# Side-chain swaps in a minibinder against SsrA-binding protein

The target is SsrA-binding protein, with the sequence: MSGKLLLKNRRATYEYEIFKKFEAGIVLIGAEVKSLRAGSGSFFGSYVKLLSGEAYLLNAQITPYKFADNHDYDPKRTRKLLLHKKELAEIEELSTQKGRALIPLAFVLKDRNIKLEFAVARGKKQHDKRQDLKKKAQARDTAREMKGRW

The starting minibinder has the sequence: QNEFDIAIAKVISIQQFLKDRMDIYEEKLDELEEDSEEYKITLKAFNEAYEADALLEDLKWILEREQSIVEKLLNQ

Modelled complex:
Amino acid sequence: MSGKLLLKNRRATYEYEIFKKFEAGIVLIGAEVKSLRAGSGSFFGSYVKLLSGEAYLLNAQITPYKFADNHDYDPKRTRKLLLHKKELAEIEELSTQKGRALIPLAFVLKDRNIKLEFAVARGKKQHDKRQDLKKKAQARDTAREMKGRW
Amino acid sequence: QNEFDIAIAKVISIQQFLKDRMDIYEEKLDELEEDSEEYKITLKAFNEAYEADALLEDLKWILEREQSIVEKLLNQ
């Protein structure tokens, strides 16, 4: 991760296990750029989706600051991501495994351009349930050894 | 107009309070065992603060849009 952090998906670390990170350009309007530079926005409910050989950021909110023509503007509008064809192929391959998702991590300012960092990830809630069940099984096994049969 | 600027500033202030709380919760989560009851309680509080901040981001948009509509009507 290089460049200045503008907005972080704070929940991602606690919700997901990250397998591989990617960095994409993102198509923004000037009002959105201004708002992100001010740290305004939200990743709540957002995700990345591959569609027809392209990548898109969905449901991320960017609240345009003093946007005069905002009556038709959707702050959660779908935004196109700019990635090399090789990266798109790799992302598609990595994300087809069961339980994997594409999760936005951050907007960063790099070389005067806003980039989206995102990752191939797996839900930690699903992963945590398996680990939690494994820890509970180990505790039961330890208790059985100390007291005999569980 | 001035009332909208005041309301938006109040939303921003509440969002900053929630972000400061999230910082505290993140520090605790880094120290706690993931299977502990305290971790679960702290994570719930963190998630509630995160979701509240997102709702306030939505409210901020509503206020910006209302202000723009009122300004357009007054200029016509």

All structures, and all judgements of whether a swap strengthens, weakens or preserves binding, are computed rather than measured.

## The second helix of the binder

The starting design serves as the first template, the best design so far against which a variant is compared. In E57→H + W61→L, the original glutamate hydrogen-bonds to target S40, G41, Q61 and T63, and the tryptophan rests against target T63, P64, N70, Y73 and P75. Predicted binding is far weaker, and no reliable complex emerges. Losing either the polar network or the broad aromatic surface could be responsible.

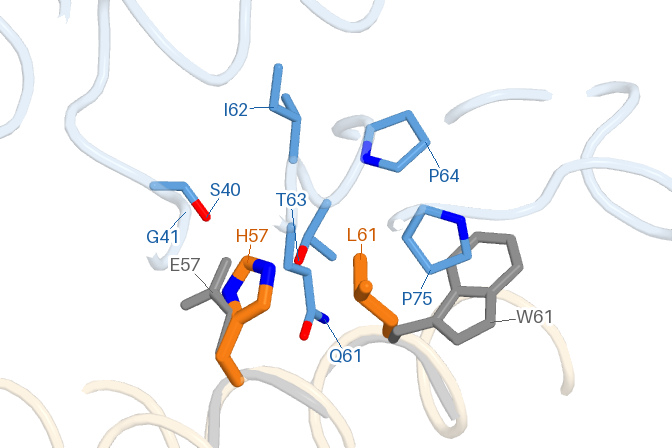
E57→H + W61→L overlaid on the template pose near target S40, Q61, T63 and P64, with old side chains gray, new ones orange and target residues blue. Throughout, dashed lines are the polar contacts of just the one model drawn; a bond that most other predictions lack is treated as absent in the text.

A54→L + W61→A replaces the same tryptophan along with an alanine that lies against target F44. The modelled interface deteriorates sharply, leaving the binder's placement uncertain. Removal of W61 is a plausible cause shared with the previous variant, although leucine may also crowd F44.

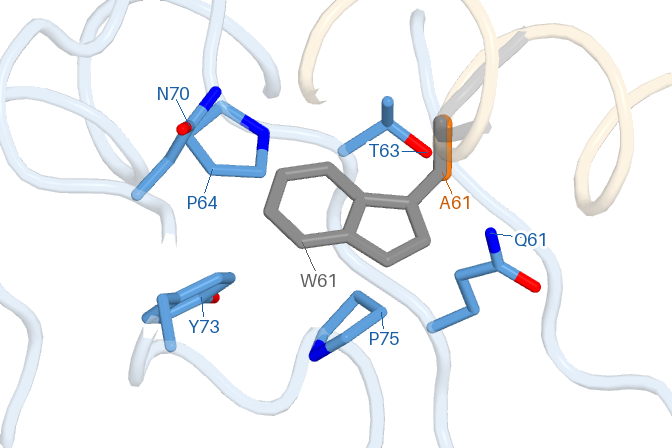
W61→A overlaid on the template pose beside target T63, P64, Y73 and P75.

In N47→K + D58→T, the asparagine only grazes target R11, while the aspartate hydrogen-bonds to target Q61 and forms a salt bridge with K76. Predicted binding is weaker. Binder K47 contacts target E15 and R11, bringing its positive charge near that of the arginine, and T58 keeps the hydrogen bond without the bridge. Both swaps appear to worsen the match of charges.

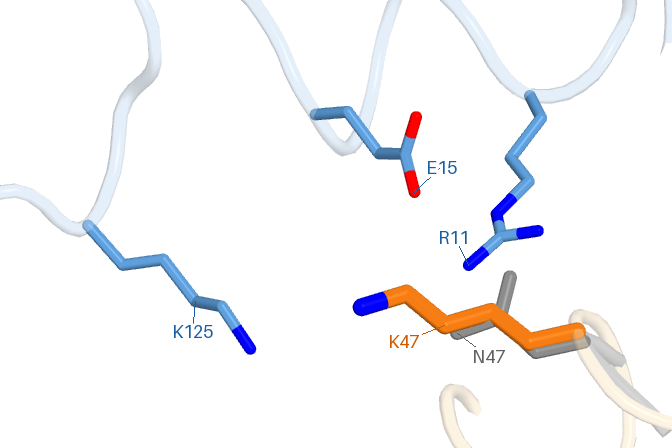
N47→K near target R11 and E15, with the template overlaid on the new pose.

## The patch around target R10 and R11

D23→Y + E51→W removes two binder acids, the first paired with target R10, the second paired with R11 and touching F44. The result is much weaker predicted binding, with no dependable pose. Aromatic rings cannot balance arginine's charge as carboxylates do, and their bulk may add to the problem.

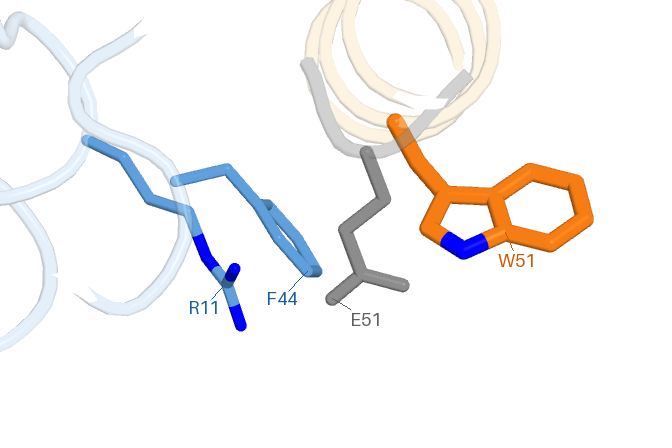
E51→W beside target R11 and F44.

F46→Q + Y50→W alters two rings that lie against target R10 and R11. Binder F46 also meets target Y14, while Y50 touches target F44 and hydrogen-bonds to its backbone and to N9. The modelled interface deteriorates. Q46 makes little contact, W50 packs broadly without either hydrogen bond, and binder E51 loses its bridge to R11. Either swap could account for the decline.

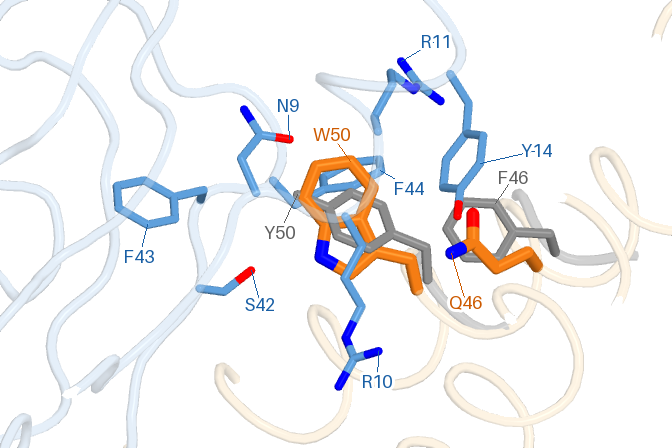
F46→Q + Y50→W among target N9, R10, R11, Y14 and F44.

The single swap F46→Y adds a hydroxyl to the ring that contacts target R10, R11 and Y14. Predicted binding weakens. Tyrosine gains a hydrogen bond to the R10 backbone, but R11 loses both the ring contact and its bridge to binder E51. The new bond apparently does not repay that disturbance.

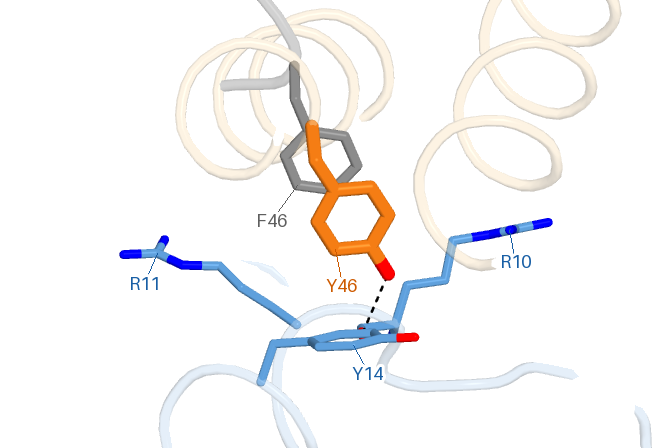
F46→Y beside target R10, R11 and Y14.

## The surface around target Q61 and K76

E57→S + D58→E shortens the residue bonded to target S40, G41, Q61 and T63 and lengthens the one bonded to Q61 and K76. The modelled interface deteriorates greatly. Binder S57 merely brushes Q61, whereas E58 retains the K76 salt bridge, making the lost network at position 57 the likelier cause.

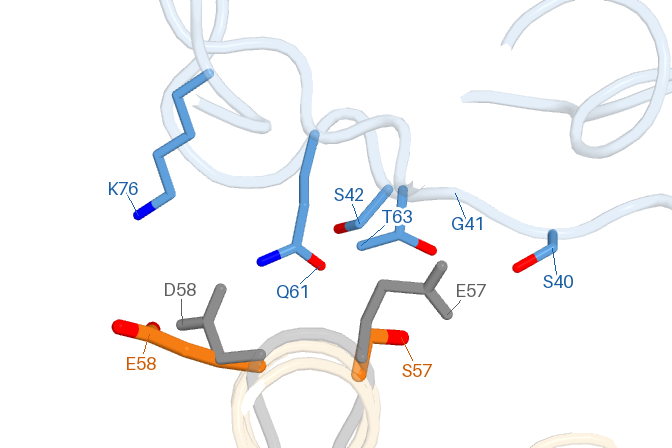
E57→S + D58→E with target S40, G41, Q61, T63 and K76.

D58→E + R65→L again replaces the aspartate that contacts target Q61 and K76, now with an arginine that touches target H71 and hydrogen-bonds to its backbone. Predicted binding is stronger, and both swaps enter the template. Binder E58 gives up the Q61 bond but lies against K76 while keeping the bridge, and L65 contacts target N70. The longer acid may reach the lysine more comfortably, though its contribution cannot be separated from the leucine's.

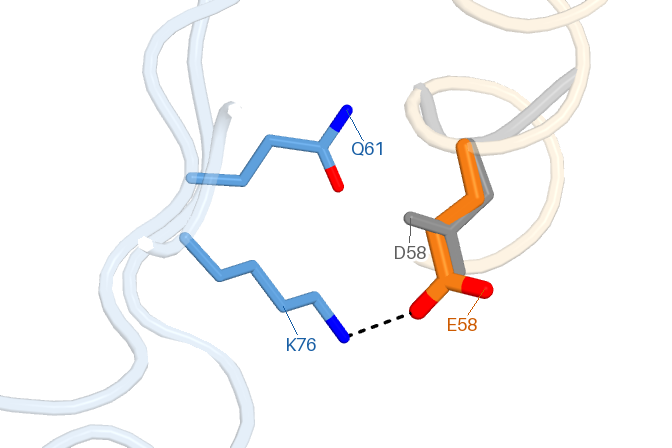
D58→E beside target Q61 and K76.

## The binder's loop and flanking helices

D35→M changes a loop residue that has no persistent target contact in the current template. The modelled interface deteriorates, even though methionine reaches target K136. The contacts do not explain this result.

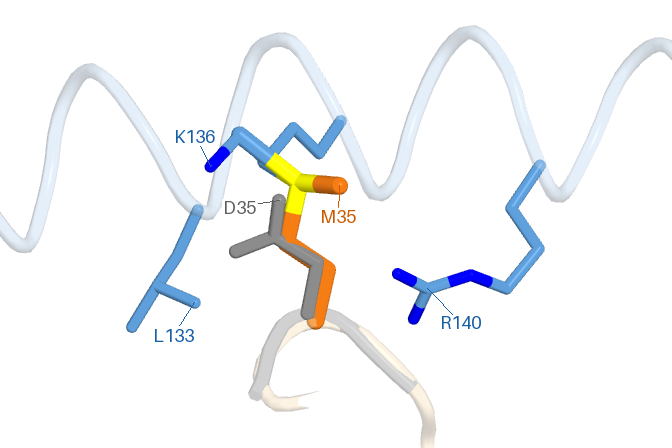
D35→M near target L133, K136 and R140, with the template overlaid on the new pose.

E51→D + L65→R shortens the acid that meets target R11 and F44, and restores arginine where leucine touches target N70. Predicted binding becomes far weaker, and the binder cannot be placed reliably. Aspartate may be too short to serve both partners, but the reversal at position 65 could also contribute.

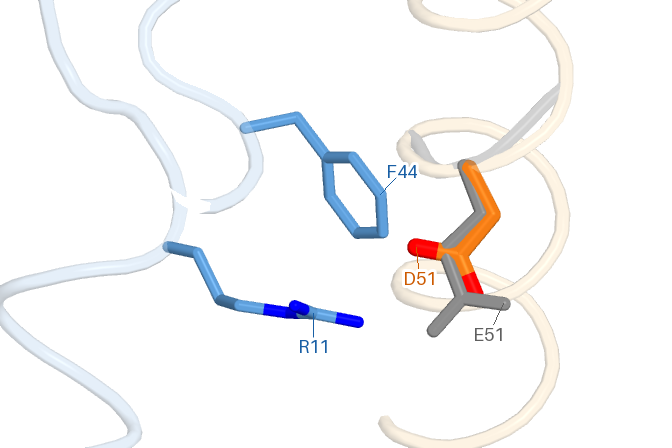
E51→D overlaid on the template pose beside target R11 and F44.

In K19→R + K60→L, the first lysine skims target R10 and the second hydrogen-bonds to target S40. A large deterioration of the modelled interface follows. Binder R19 remains marginal, L60 finds no lasting partner, and E58 no longer packs against target K76. Leucine's inability to replace the S40 bond is a likely reason, although that swap is not tested alone.

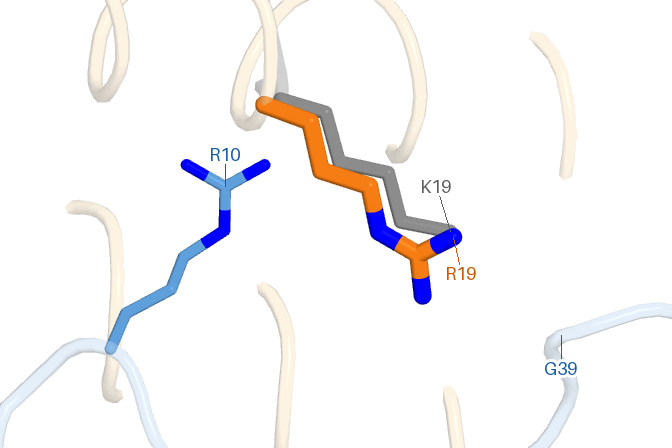
K19→R near target R10 and G39.

K72→L replaces a lysine that hydrogen-bonds to target H71 in the template. The variant shows weaker predicted binding. Leucine makes no stable contact, and binder E58 again loses its packing against target K76. This end of the helix seems to benefit from a long side chain with a polar tip.

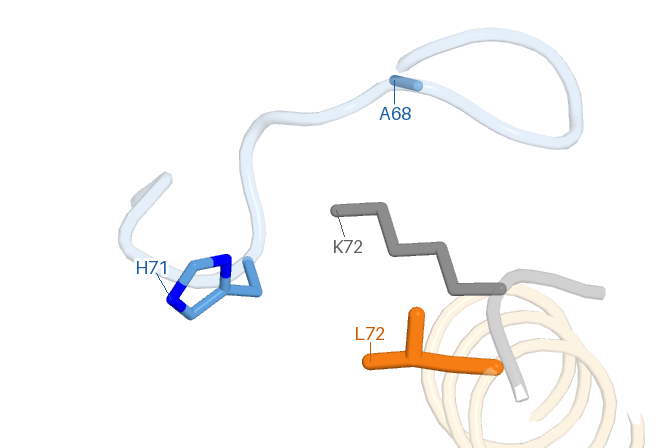
K72→L near target A68 and H71.

## Contacts with target Y14, R11 and F44

L29→F enlarges a residue of the binder's first helix that sits against target Y14. Predicted binding is much weaker. Phenylalanine still touches Y14, so the contacts offer no clear explanation, though a larger, rigid ring may fit the space less well.

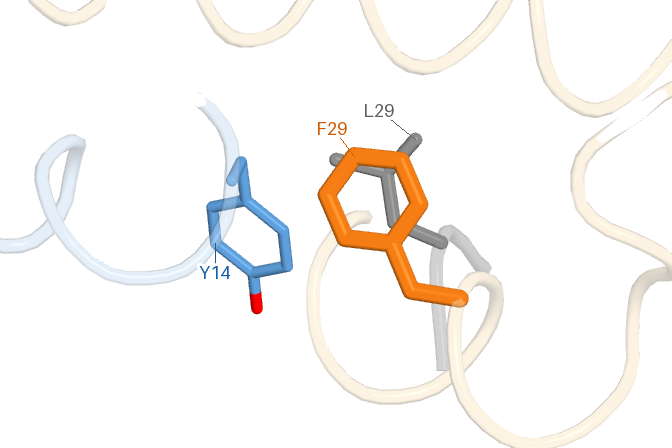
L29→F beside target Y14.

N47→V removes an amide that, in this template, hydrogen-bonds to target R11. The modelled interface deteriorates severely, with no trustworthy arrangement of the two chains. Valine's side chain cannot form that bond, and its branching near the backbone suits helices poorly. Either property may matter here.

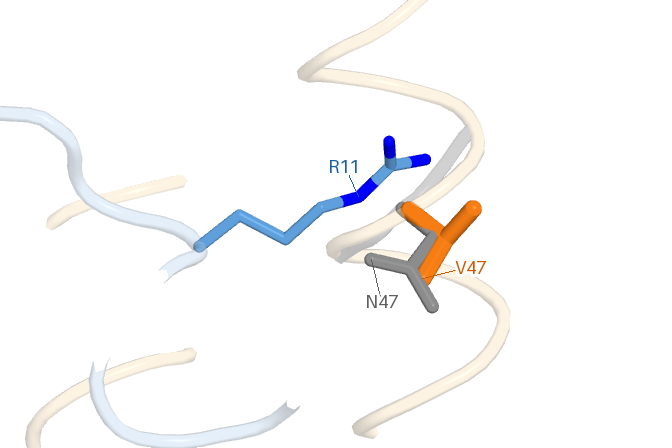
N47→V overlaid on the template pose beside target R11.

E51→T changes only the glutamate that pairs with target R11 and leans on F44. Here predicted binding is weaker. Threonine preserves the F44 contact but loses the salt bridge. Together with the paired variants containing tryptophan and aspartate, this suggests that position 51 needs both negative charge and reach.

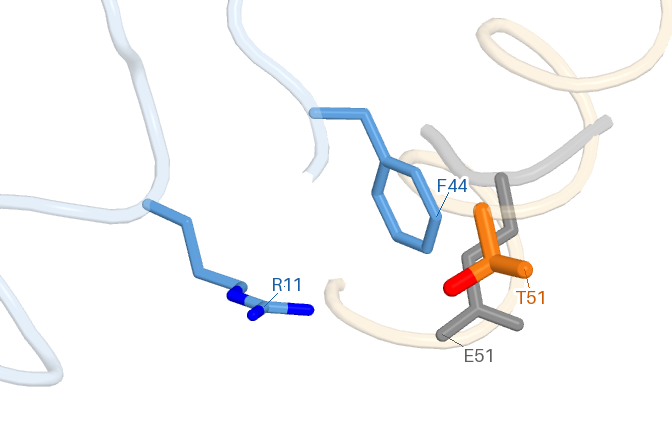
E51→T beside target R11 and F44.

## Along the binding face of the second helix

E64→Y replaces a glutamate that makes only glancing contact with target K66 and N70. The modelled interface improves, and the swap joins the template. Tyrosine settles against target T63, P64 and Y65, while binder S68 and K72 gain packing against target A68 and D69, respectively. The ring probably covers a surface that the flexible acid leaves unused, extending the patch held by binder W61 one helical turn away.

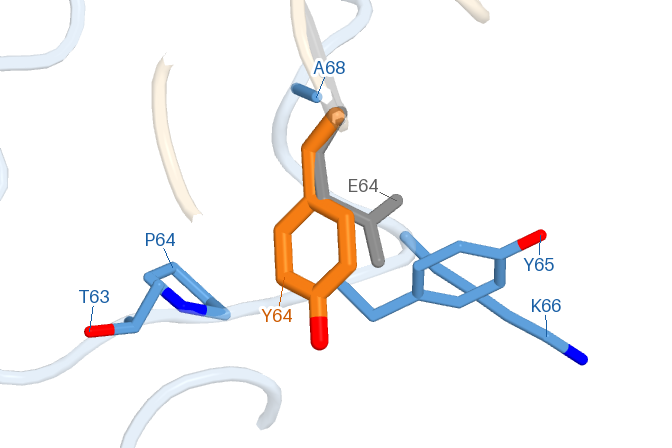
E64→Y among target T63, P64, Y65, K66 and A68.

Y50→M removes the ring that contacts target R10, R11 and F44 and hydrogen-bonds to N9 and the F44 backbone. Predicted binding is weaker than for the updated template. Methionine keeps only the contacts with the arginines. Since tryptophan also forfeits both hydrogen bonds, the site appears to favor tyrosine's combination of ring and hydroxyl.

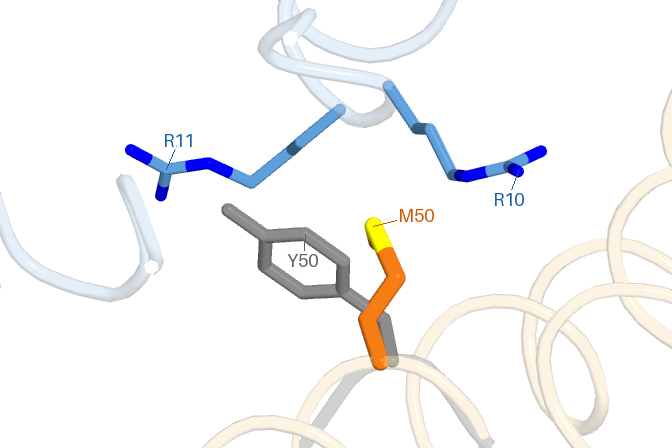
Y50→M beside target R10 and R11, with the template overlaid on the new pose.

In N47→F + S68→Y, the asparagine now scarcely reaches target R11, and the serine touches target A68 and D69, hydrogen-bonding to the latter. The modelled interface deteriorates. Binder F47 meets target R11 and Y14, while Y68 keeps the serine's neighbors without its hydrogen bond. Target R11 loses its contacts with binder F46 and E51, and target K8 its bridge to binder E26. The added bulk may displace better interactions, but neither swap can be singled out.

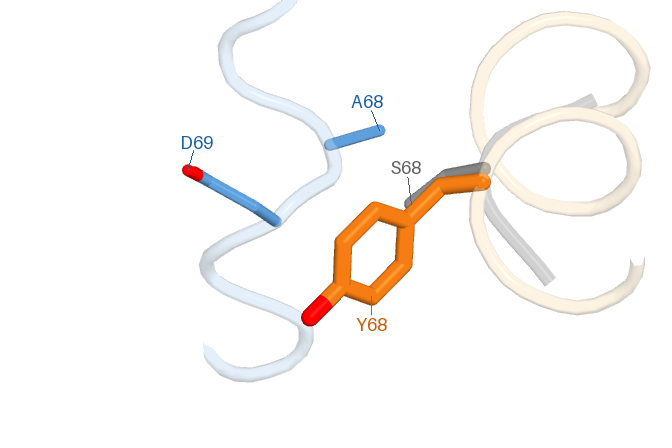
S68→Y beside target A68 and D69.

## The interface as a whole

The best design carries D58→E + E64→Y + R65→L, and its predicted binding is far stronger than that of the starting design, with a confidently modelled interface.

Its sequence is: QNEFDIAIAKVISIQQFLKDRMDIYEEKLDELEEDSEEYKITLKAFNEAYEADALLEELKWILYLEQSIVEKLLNQ

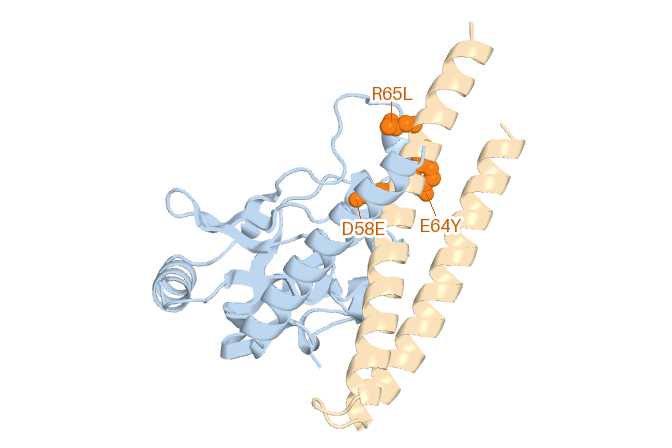
The whole final complex, with the target pale blue, the binder pale orange and the side chains that differ from the start as orange spheres.

Around target R10, R11, Y14 and F44, the predictions favor closely fitted hydrophobic side chains bordered by acids. The clearest preferences in the binder are leucine at 29, phenylalanine at 46, a small polar asparagine at 47, a hydrogen-bonding tyrosine at 50 and glutamate at 51. Binder D23 and E26 supply further salt bridges, although neither is tested alone.

Farther along the second helix, the predictions favor an aromatic ring at binder position 64, against target T63, P64 and Y65, and lysine at 72. Paired swaps give less direct support to binder E57 and K60 for hydrogen bonds around target S40, W61 for broad packing, E58 opposite target K76 in combination with L65, and small residues at 54 and 68.

The predictions disfavor removing or shortening the acids that face the target's arginines, trading hydrogen-bonding side chains for hydrophobic ones, and enlarging residues that already fit. Added bulk is best supported at position 64, where the original side chain makes little contact and a ring can lie against neighboring target surface.